The target is a DNA-binding XRE family transcriptional regulator from Deinococcus, possibly a single domain of it.

Target sequence: MAKKATEKKSLLEWHRQSGLSVQEFADALGVTIQTASNYLNGRNEPGVVRAVRMAEVLKIRVEDVDWSADPKALDLPLMPEGEGVTPERLAIARVWISKGKTKTEVAKVLGISRQKLYDYIS

Starting nanobody, numbered sequentially along the chain: EVQLVESGGGLVQPGGSLRLSCVGSGRSLRDLHTGWYRQAPGQEPEFLARIFTDGGTLYADSVKGRFTISRDLAKSTVYLQMDYLKPEDTAVYYCNADNPYLGIDAWGQGTQVTVSS

Backbone model:
């Protein structure tokens, strides 16, 4: 049987399959863990040189990455337990909003009004 | 802050089994991908297994069929069951917990596993 071509996947999915932790990925790229997180969650797109390096680190070809893919919610973090707004809960709230959750939905989960949420995130 | 403490290492004969434990604190492990790595002296760290927040797993080819990762969220614990151990499995075993959305990546101090007759 002929070998099938590799299916295109998001950067996050390729990282998930690589066995690298987020810190290991960041170190190999020479970036901070936050910068690596922003690439992995689709918040930031790398330039060509960085994209080639990512492919090398992940042991794939650069064309194997679907840079237009919205990362699946597979790794979308759960809202930390607790009441109100904490720095940790706010960080997660911002991730949820970037992935399409409405501010109304996020405010309900945080236990605050939509207007109060706006004050925290503006 | 996430803290991880491994235990369960020790001396075992070839063909034997060990179960490693990793207890997490500071954040629920339900929000973190957790996994195991090992490092023998003079070698680079080697990924072994990971269990993702959704319960999916990933294993390195070198340990597939012999090692099993699992977790007990109520005990904040991740396990690595290691069967059919070989001398080449001798290493310090590390627990890791991370999540790309949170920008978190935490490591334990490690537990020694020695496989020798």
């Amino acid at each position: 049987m002929a070998k099938k071509a590799t299916e295109k996947k998001s950067l996050l999915e390729w990282h998930r399959q690589s066995g690298l932790s987020v810190q290991e990925f960041a170190d190999a790229l020479g970036v901070t863990i936050q910068t690596a997180s922003n690439y992995l969650n689709g918040r930031n797109e790398p330039g060509v040189v960085r994209a080639v390096r990512m492919a090398e680190v992940l042991k794939i070809r650069v064309e194997d990455v679907d840079w237009s893919a919205d990362p699946k919610a597979l790794d979308l973090p759960l809202m930390p337990e607790g009441e109100g707004v904490t720095p940790e809960r706010l960080a997660i709230a911002r991730v949820w909003i970037s992935k399409g959750k409405t501010k109304t939905e996020v405010a309900k989960v945080l236990g605050i009004s939509r207007q109060k949420l706006y004050d925290y995130i503006s | 802050e996430v803290q991880l403490v491994e235990s369960g290492g020790g001396l075992v004969q070839p063909g034997g089994s060990l179960r490693l434990s990793c207890v997490g604190s500071g954040r629920s492990l339900r929000d973190l991908h957790t996994g195991w790595y090992r490092q023998a002296p003079g070698q680079e760290p080697e990924f072994l297994a990971r269990i993702f927040t959704d319960g999916g797993t990933l294993y390195a080819d070198s340990v597939k069929g012999r090692f099993t990762i699992s977790r007990d969220l109520a005990k904040s614990t991740v396990y690595l069951q290691m069967d059919y151990l070989k001398p080449e499995d001798t290493a310090v075993y590390y627990c890791n917990a991370d999540n790309p959305y949170l920008g978190i990546d935490a490591w334990g101090q490690g537990t020694q596993v020695t496989v020798s007759s």

All structures and binding outcomes here come from computation, and none has been measured.

## Mutant 1: Y101L

What does Y101L, in the nanobody's CDR3, do to the complex?

Prediction: It is predicted to destabilize the complex, and no reliable pose emerges. Tyr101 packs against the target's Leu12, Asn41, Asp75, Leu76, Pro77, Val95 and Lys99. Leucine is also hydrophobic, but probably cannot span this broad site as an aromatic ring does.

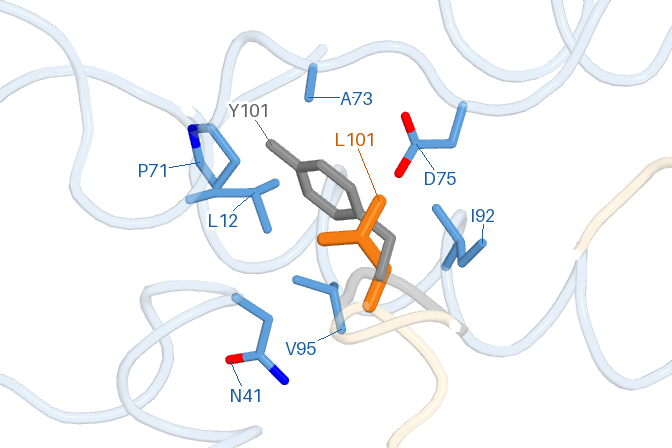
Y101L near target Leu12, Asn41, Asp75 and Val95, with the old side chain gray, the new one orange and target residues blue. Throughout, dashed lines are the polar contacts of just the one model drawn; only those that persist from model to model count as bonds in the text.

## Mutant 2: L58W

How does the CDR2 substitution L58W fare?

Prediction: It brings a large predicted loss. Leu58 rests against Gln17 on a target helix. Tryptophan may be too bulky here, though the mutant's placement is too uncertain to show a clash.

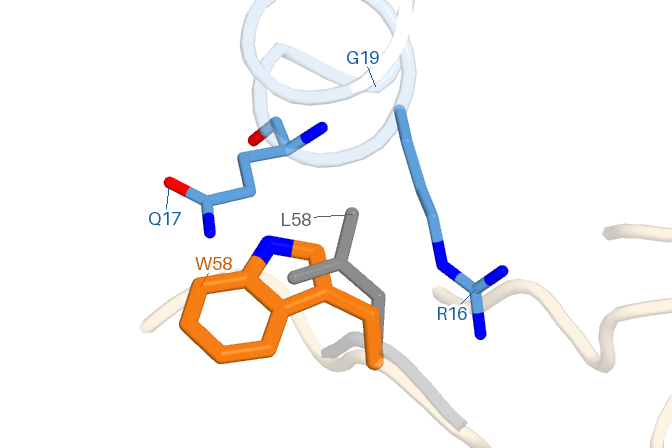
L58W overlaid beside target Arg16, Gln17 and Gly19.

## Mutant 3: D54N

What follows from D54N in CDR2?

Prediction: The predicted effect is strongly negative, leaving no dependable pose. Asp54 forms a salt bridge with target Arg16 and packs against target Leu74. Asparagine keeps the shape but removes the charge, which suggests that the ion pair matters.

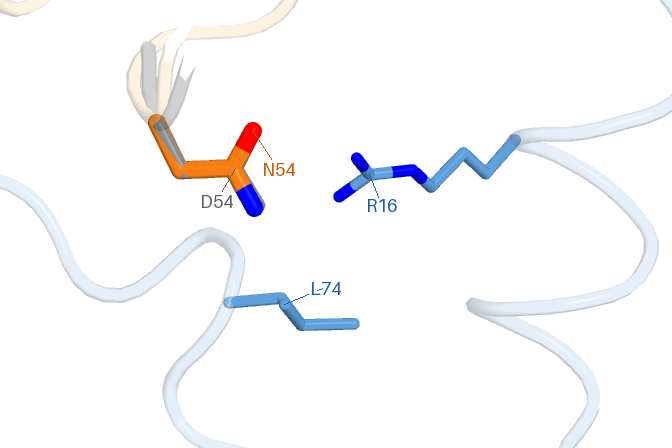
D54N overlaid beside target Arg16 and Leu74.

## Mutant 4: R27Q

Does R27Q, in CDR1, change predicted binding?

Prediction: The mutant is a much poorer predicted binder, with an unresolved binding mode. Arg27 only grazes target Glu88. Attraction between their opposite charges may be lost, but so slight a contact does not account for the size of the effect.

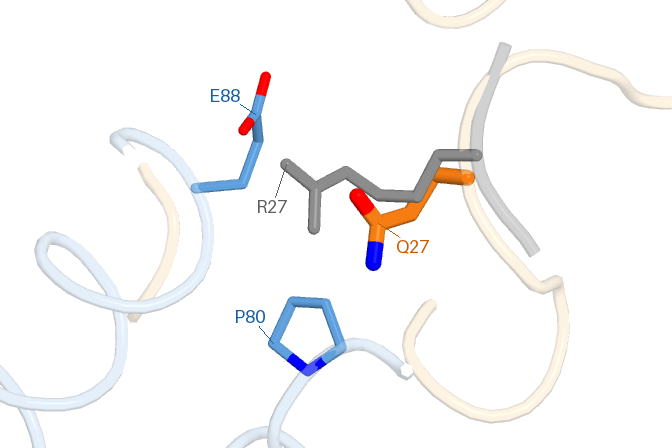
R27Q near target Pro80 and Glu88.

## Mutant 5: L58M

What is the effect of L58M in CDR2?

Prediction: It is predicted to be deleterious, and the pose is uncertain. Methionine is close to leucine in size but unbranched and more flexible. Together with L58W, this suggests that leucine's compact, branched shape suits the surface at target Gln17.

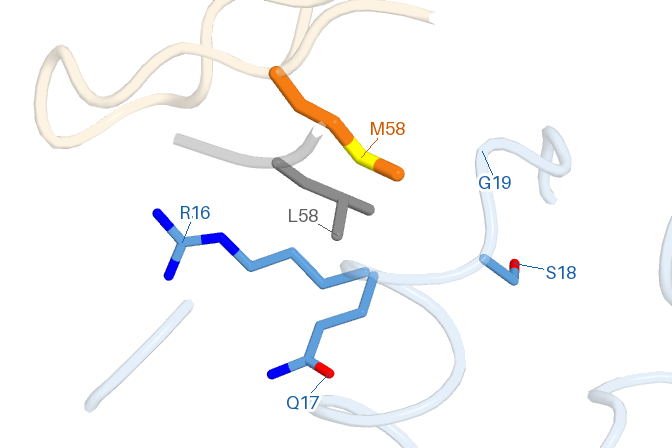
L58M near target Arg16, Gln17, Ser18 and Gly19.

## Mutant 6: R30Q and F52Q

What happens when R30Q in CDR1 accompanies F52Q in CDR2?

Prediction: The pair is predicted to destabilize the complex greatly, and the nanobody cannot be placed reliably. Arg30 lies against target Leu78, and Phe52 against target Arg16, where an aromatic ring can favor a positive charge. Glutamine offers less packing surface at both sites, but the two effects cannot be separated.

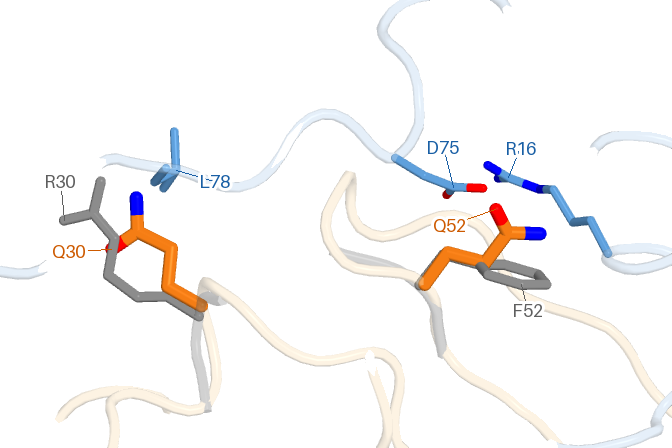
R30Q and F52Q overlaid beside target Arg16, Asp75 and Leu78.

## Mutant 7: I104T

How does the complex respond to I104T in CDR3?

Prediction: There is a large predicted loss, with no clear pose. Ile104 makes only marginal contact with target Ile33, too little to explain this. The smaller, more polar threonine might support the CDR3 loop less well.

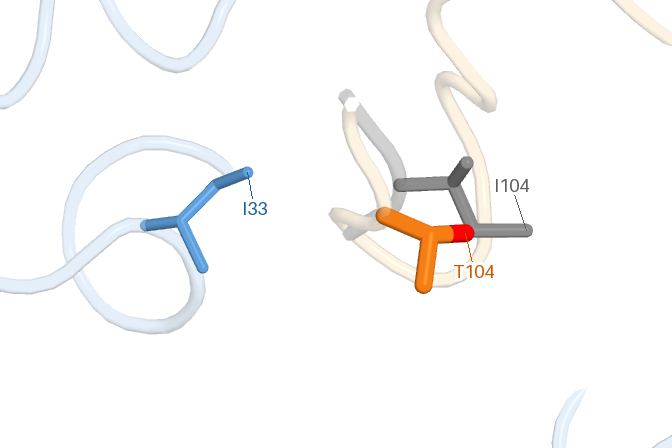
I104T overlaid beside target Ile33.

## Mutant 8: L102F

What does L102F do in CDR3?

Prediction: Its predicted effect is negative, and the starting design remains the working design. Leu102 makes a hydrophobic contact with Ile92 on a target helix. A larger, flat ring may fit less well, although the mutant's geometry is too uncertain to tell.

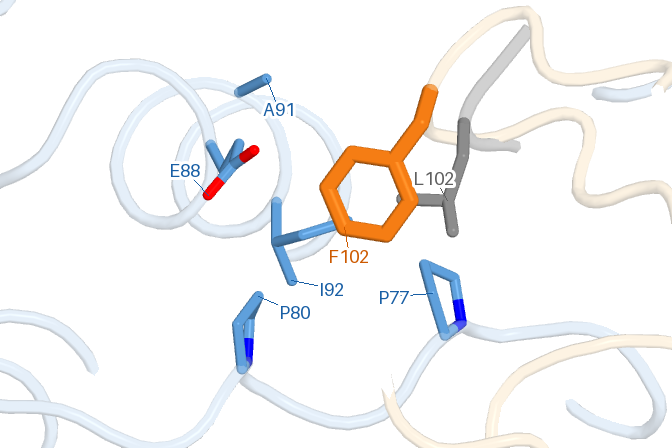
L102F overlaid beside target Pro77, Pro80, Glu88 and Ile92.

## Mutant 9: L29F and H33N

How do L29F and H33N, both in CDR1, fare together?

Prediction: They give a predicted gain, and both enter the working design. Neither Leu29 nor Phe29 touches the target consistently. His33 packs against and hydrogen-bonds to target Asp75, whereas Asn33 makes no steady contact. Nanobody Arg30 also loses target Leu78, and Tyr101 loses target Leu76 and Pro77.

These contacts do not explain the gain. A change in CDR1 shape is possible, and neither substitution can be credited alone.

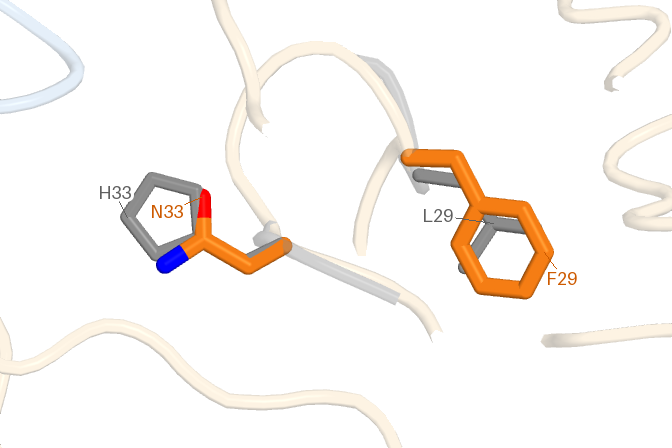
H33N and L29F overlaid, with no target residue close enough to be drawn.

## Mutant 10: T53S

What comes of T53S in CDR2?

Prediction: The mutant is a poorer predicted binder than the working design. Neither threonine nor serine has a steady target contact here, and nanobody Arg50 even gains a hydrogen bond to the backbone of target Gly19. The contacts leave the loss unexplained, though threonine's branch may help shape the loop.

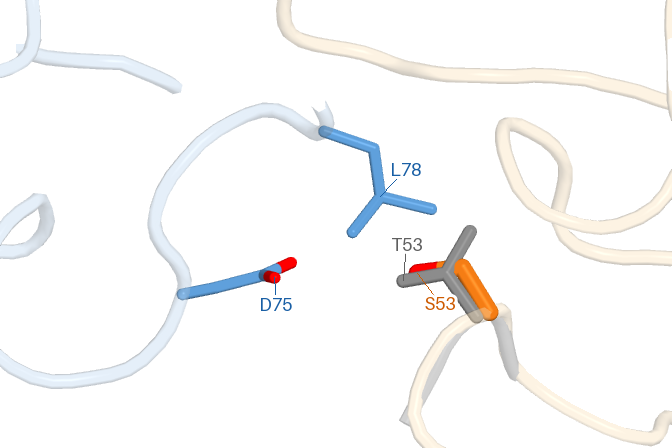
T53S overlaid beside target Asp75 and Leu78.

## Mutant 11: P100T

How does P100T, in CDR3, affect the complex?

Prediction: It is predicted to be deleterious. Pro100 packs against target Leu12, Val22 and Leu40, and its backbone hydrogen-bonds to target Ser37. The mutant adopts a different pose, in which Thr100 hydrogen-bonds to the backbone of target Lys59 and packs against target Ile60 and Arg61. Proline's rigid, nonpolar ring probably helps seat CDR3 in the original hydrophobic patch.

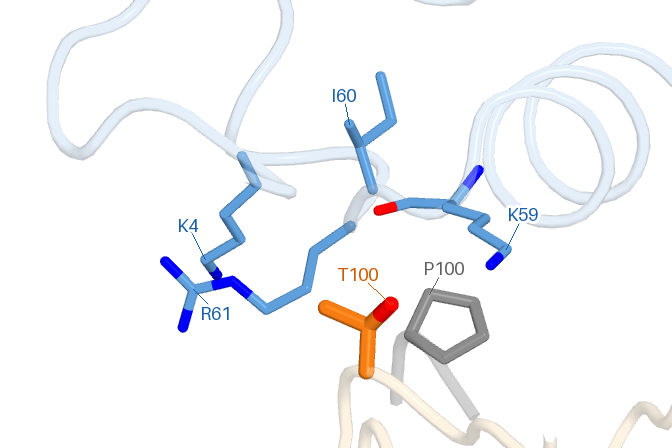
P100T overlaid beside target Lys59, Ile60 and Arg61.

## Mutant 12: D31T

What is the outcome of D31T in CDR1?

Prediction: It is predicted to stabilize the complex strongly, and joins L29F and H33N in the working design. Asp31 has no steady target contact, while Thr31 packs against target Pro77, Pro80 and Ile92. A small, uncharged side chain with a methyl group plausibly suits this nonpolar patch better than a carboxylate.

Elsewhere, nanobody Arg30 gains a hydrogen bond to the backbone of target Met79, and nanobody Asn33 and Phe52 now pack against target Asp75.

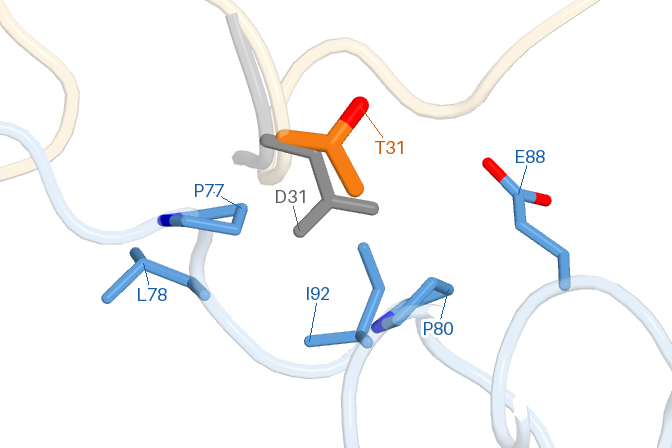
D31T overlaid beside target Pro77, Pro80 and Ile92.

## Mutant 13: T31W and Y101H

What results from combining T31W in CDR1 with Y101H in CDR3?

Prediction: The result is a predicted loss. Trp31 keeps target Pro77 and Ile92 but trades Pro80 for Glu88. His101 retains the hydrogen bond that Tyr101 now makes to the backbone of target Leu74, and still packs against target Asp75 and Leu76. However, it loses target Leu12, Asn41, Pro77, Val95 and Lys99.

Nanobody Arg30 also leaves target Pro80 and Glu81, and Phe52 leaves target Asp75. The smaller ring at 101 or the added bulk at 31 could be responsible.

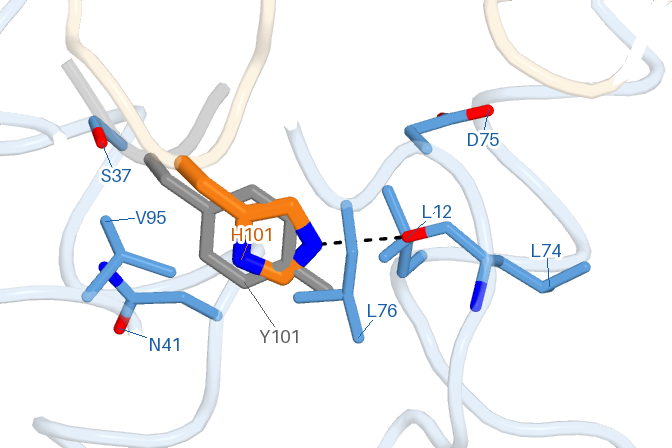
Y101H near target Leu12, Leu74, Asp75 and Val95.

## Mutant 14: R50S

How does R50S in CDR2 compare with the working design?

Prediction: It is a far poorer predicted binder and has no well-defined pose. Arg50 only brushes the target's loop at Gly19, Leu20 and Ser21. Serine lacks its reach and charge, but these light contacts hardly explain such a loss.

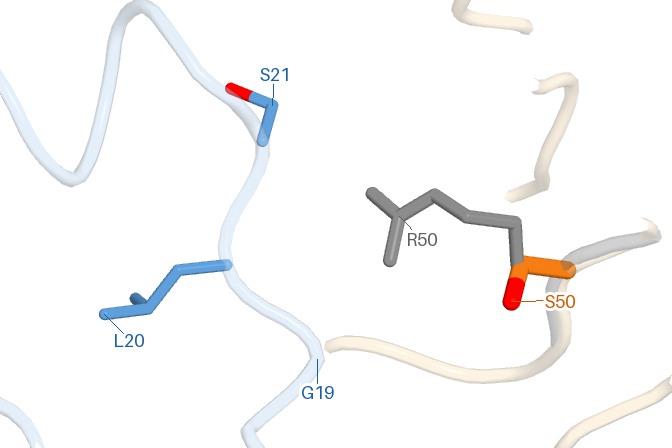
R50S overlaid beside target Gly19, Leu20 and Ser21.

## Mutant 15: G56L

What does G56L, in CDR2, do to predicted binding?

Prediction: The predicted effect is strongly negative. Gly56 is at the edge of contact with target Arg16, whereas Leu56, in a different pose, just reaches target Arg53. The loop may need glycine's backbone freedom or lack room for a side chain.

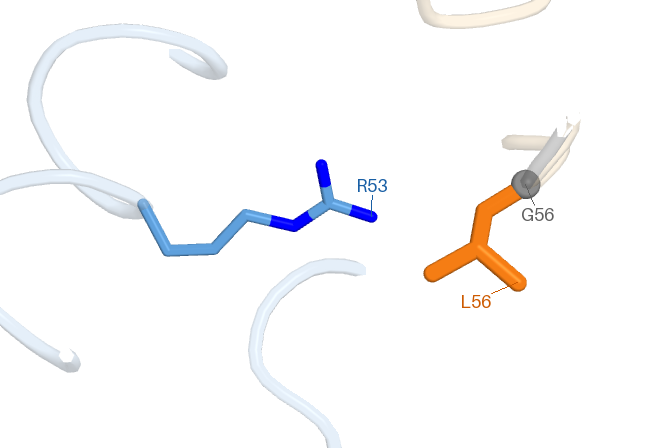
G56L overlaid beside target Arg53.

## Mutant 16: T31I and Y101N

What happens when T31I in CDR1 is paired with Y101N in CDR3?

Prediction: The pair is predicted to be highly deleterious. Ile31 has no steady contact with the target patch that Thr31 covers. Asn101 gives up tyrosine's broad packing and hydrogen bond, only skimming target Leu12, Ser37, Asn41 and Arg43. Nanobody Arg30 loses target Met79, Pro80 and Glu81. A need for a large ring at 101 would fit all three replacements there, but T31I may also contribute.

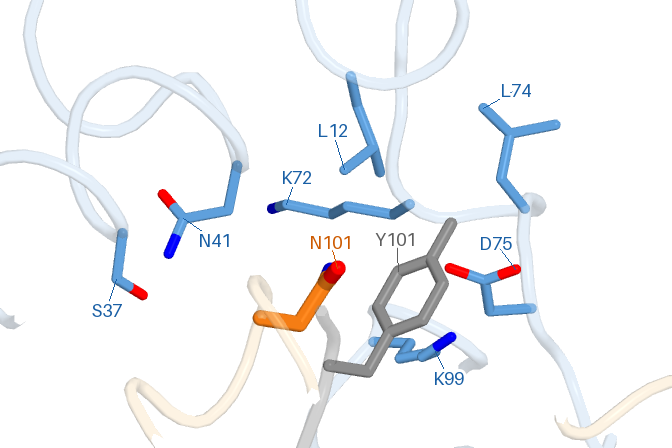
Y101N near target Leu12, Ser37, Asn41 and Asp75.

## The final design

The best design is mutant 12, which carries L29F, D31T and H33N. It is a far better predicted binder than the starting nanobody, and its interface is modelled with confidence.

Final sequence: EVQLVESGGGLVQPGGSLRLSCVGSGRSFRTLNTGWYRQAPGQEPEFLARIFTDGGTLYADSVKGRFTISRDLAKSTVYLQMDYLKPEDTAVYYCNADNPYLGIDAWGQGTQVTVSS

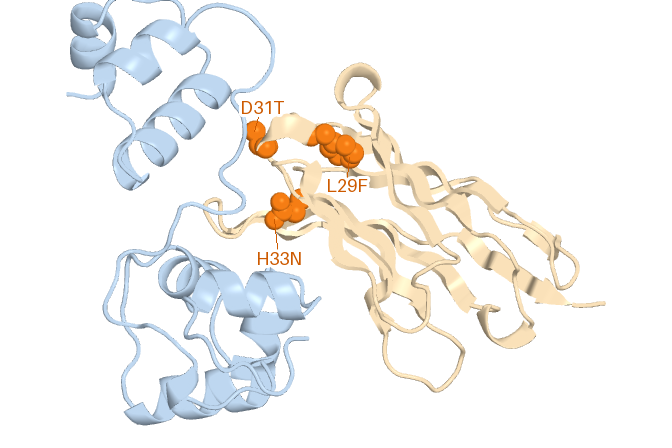
The whole final complex, with the target pale blue, the nanobody pale orange and the side chains that differ from the start as orange spheres.

## What this target wants

In CDR3, the predictions favor rigid Pro100 against target Leu12, Val22 and Leu40, a large aromatic Tyr101 reaching between the target's helices and its Leu74–Pro77 loop, and aliphatic Leu102 against target Ile92. In CDR1, they favor small, uncharged Thr31 against target Pro77, Pro80 and Ile92, on a background of nanobody Phe29 and Asn33. In CDR2, they favor a negative charge at 54 to pair with target Arg16, and leucine at 58 against target Gln17.

Nanobody Tyr37, Asp98 and Asp105 also hydrogen-bond to the target's Gly19–Glu24 stretch, although none is varied here.

The predictions disfavor shrinking residue 101, enlarging 56, 58 or 102, neutralizing 54, or replacing Arg30 and Phe52 together with glutamine. They also favor keeping the nanobody's Arg27, Arg50, Thr53 and Ile104, where substitutions bring predicted losses despite little direct contact in the designs they are made from.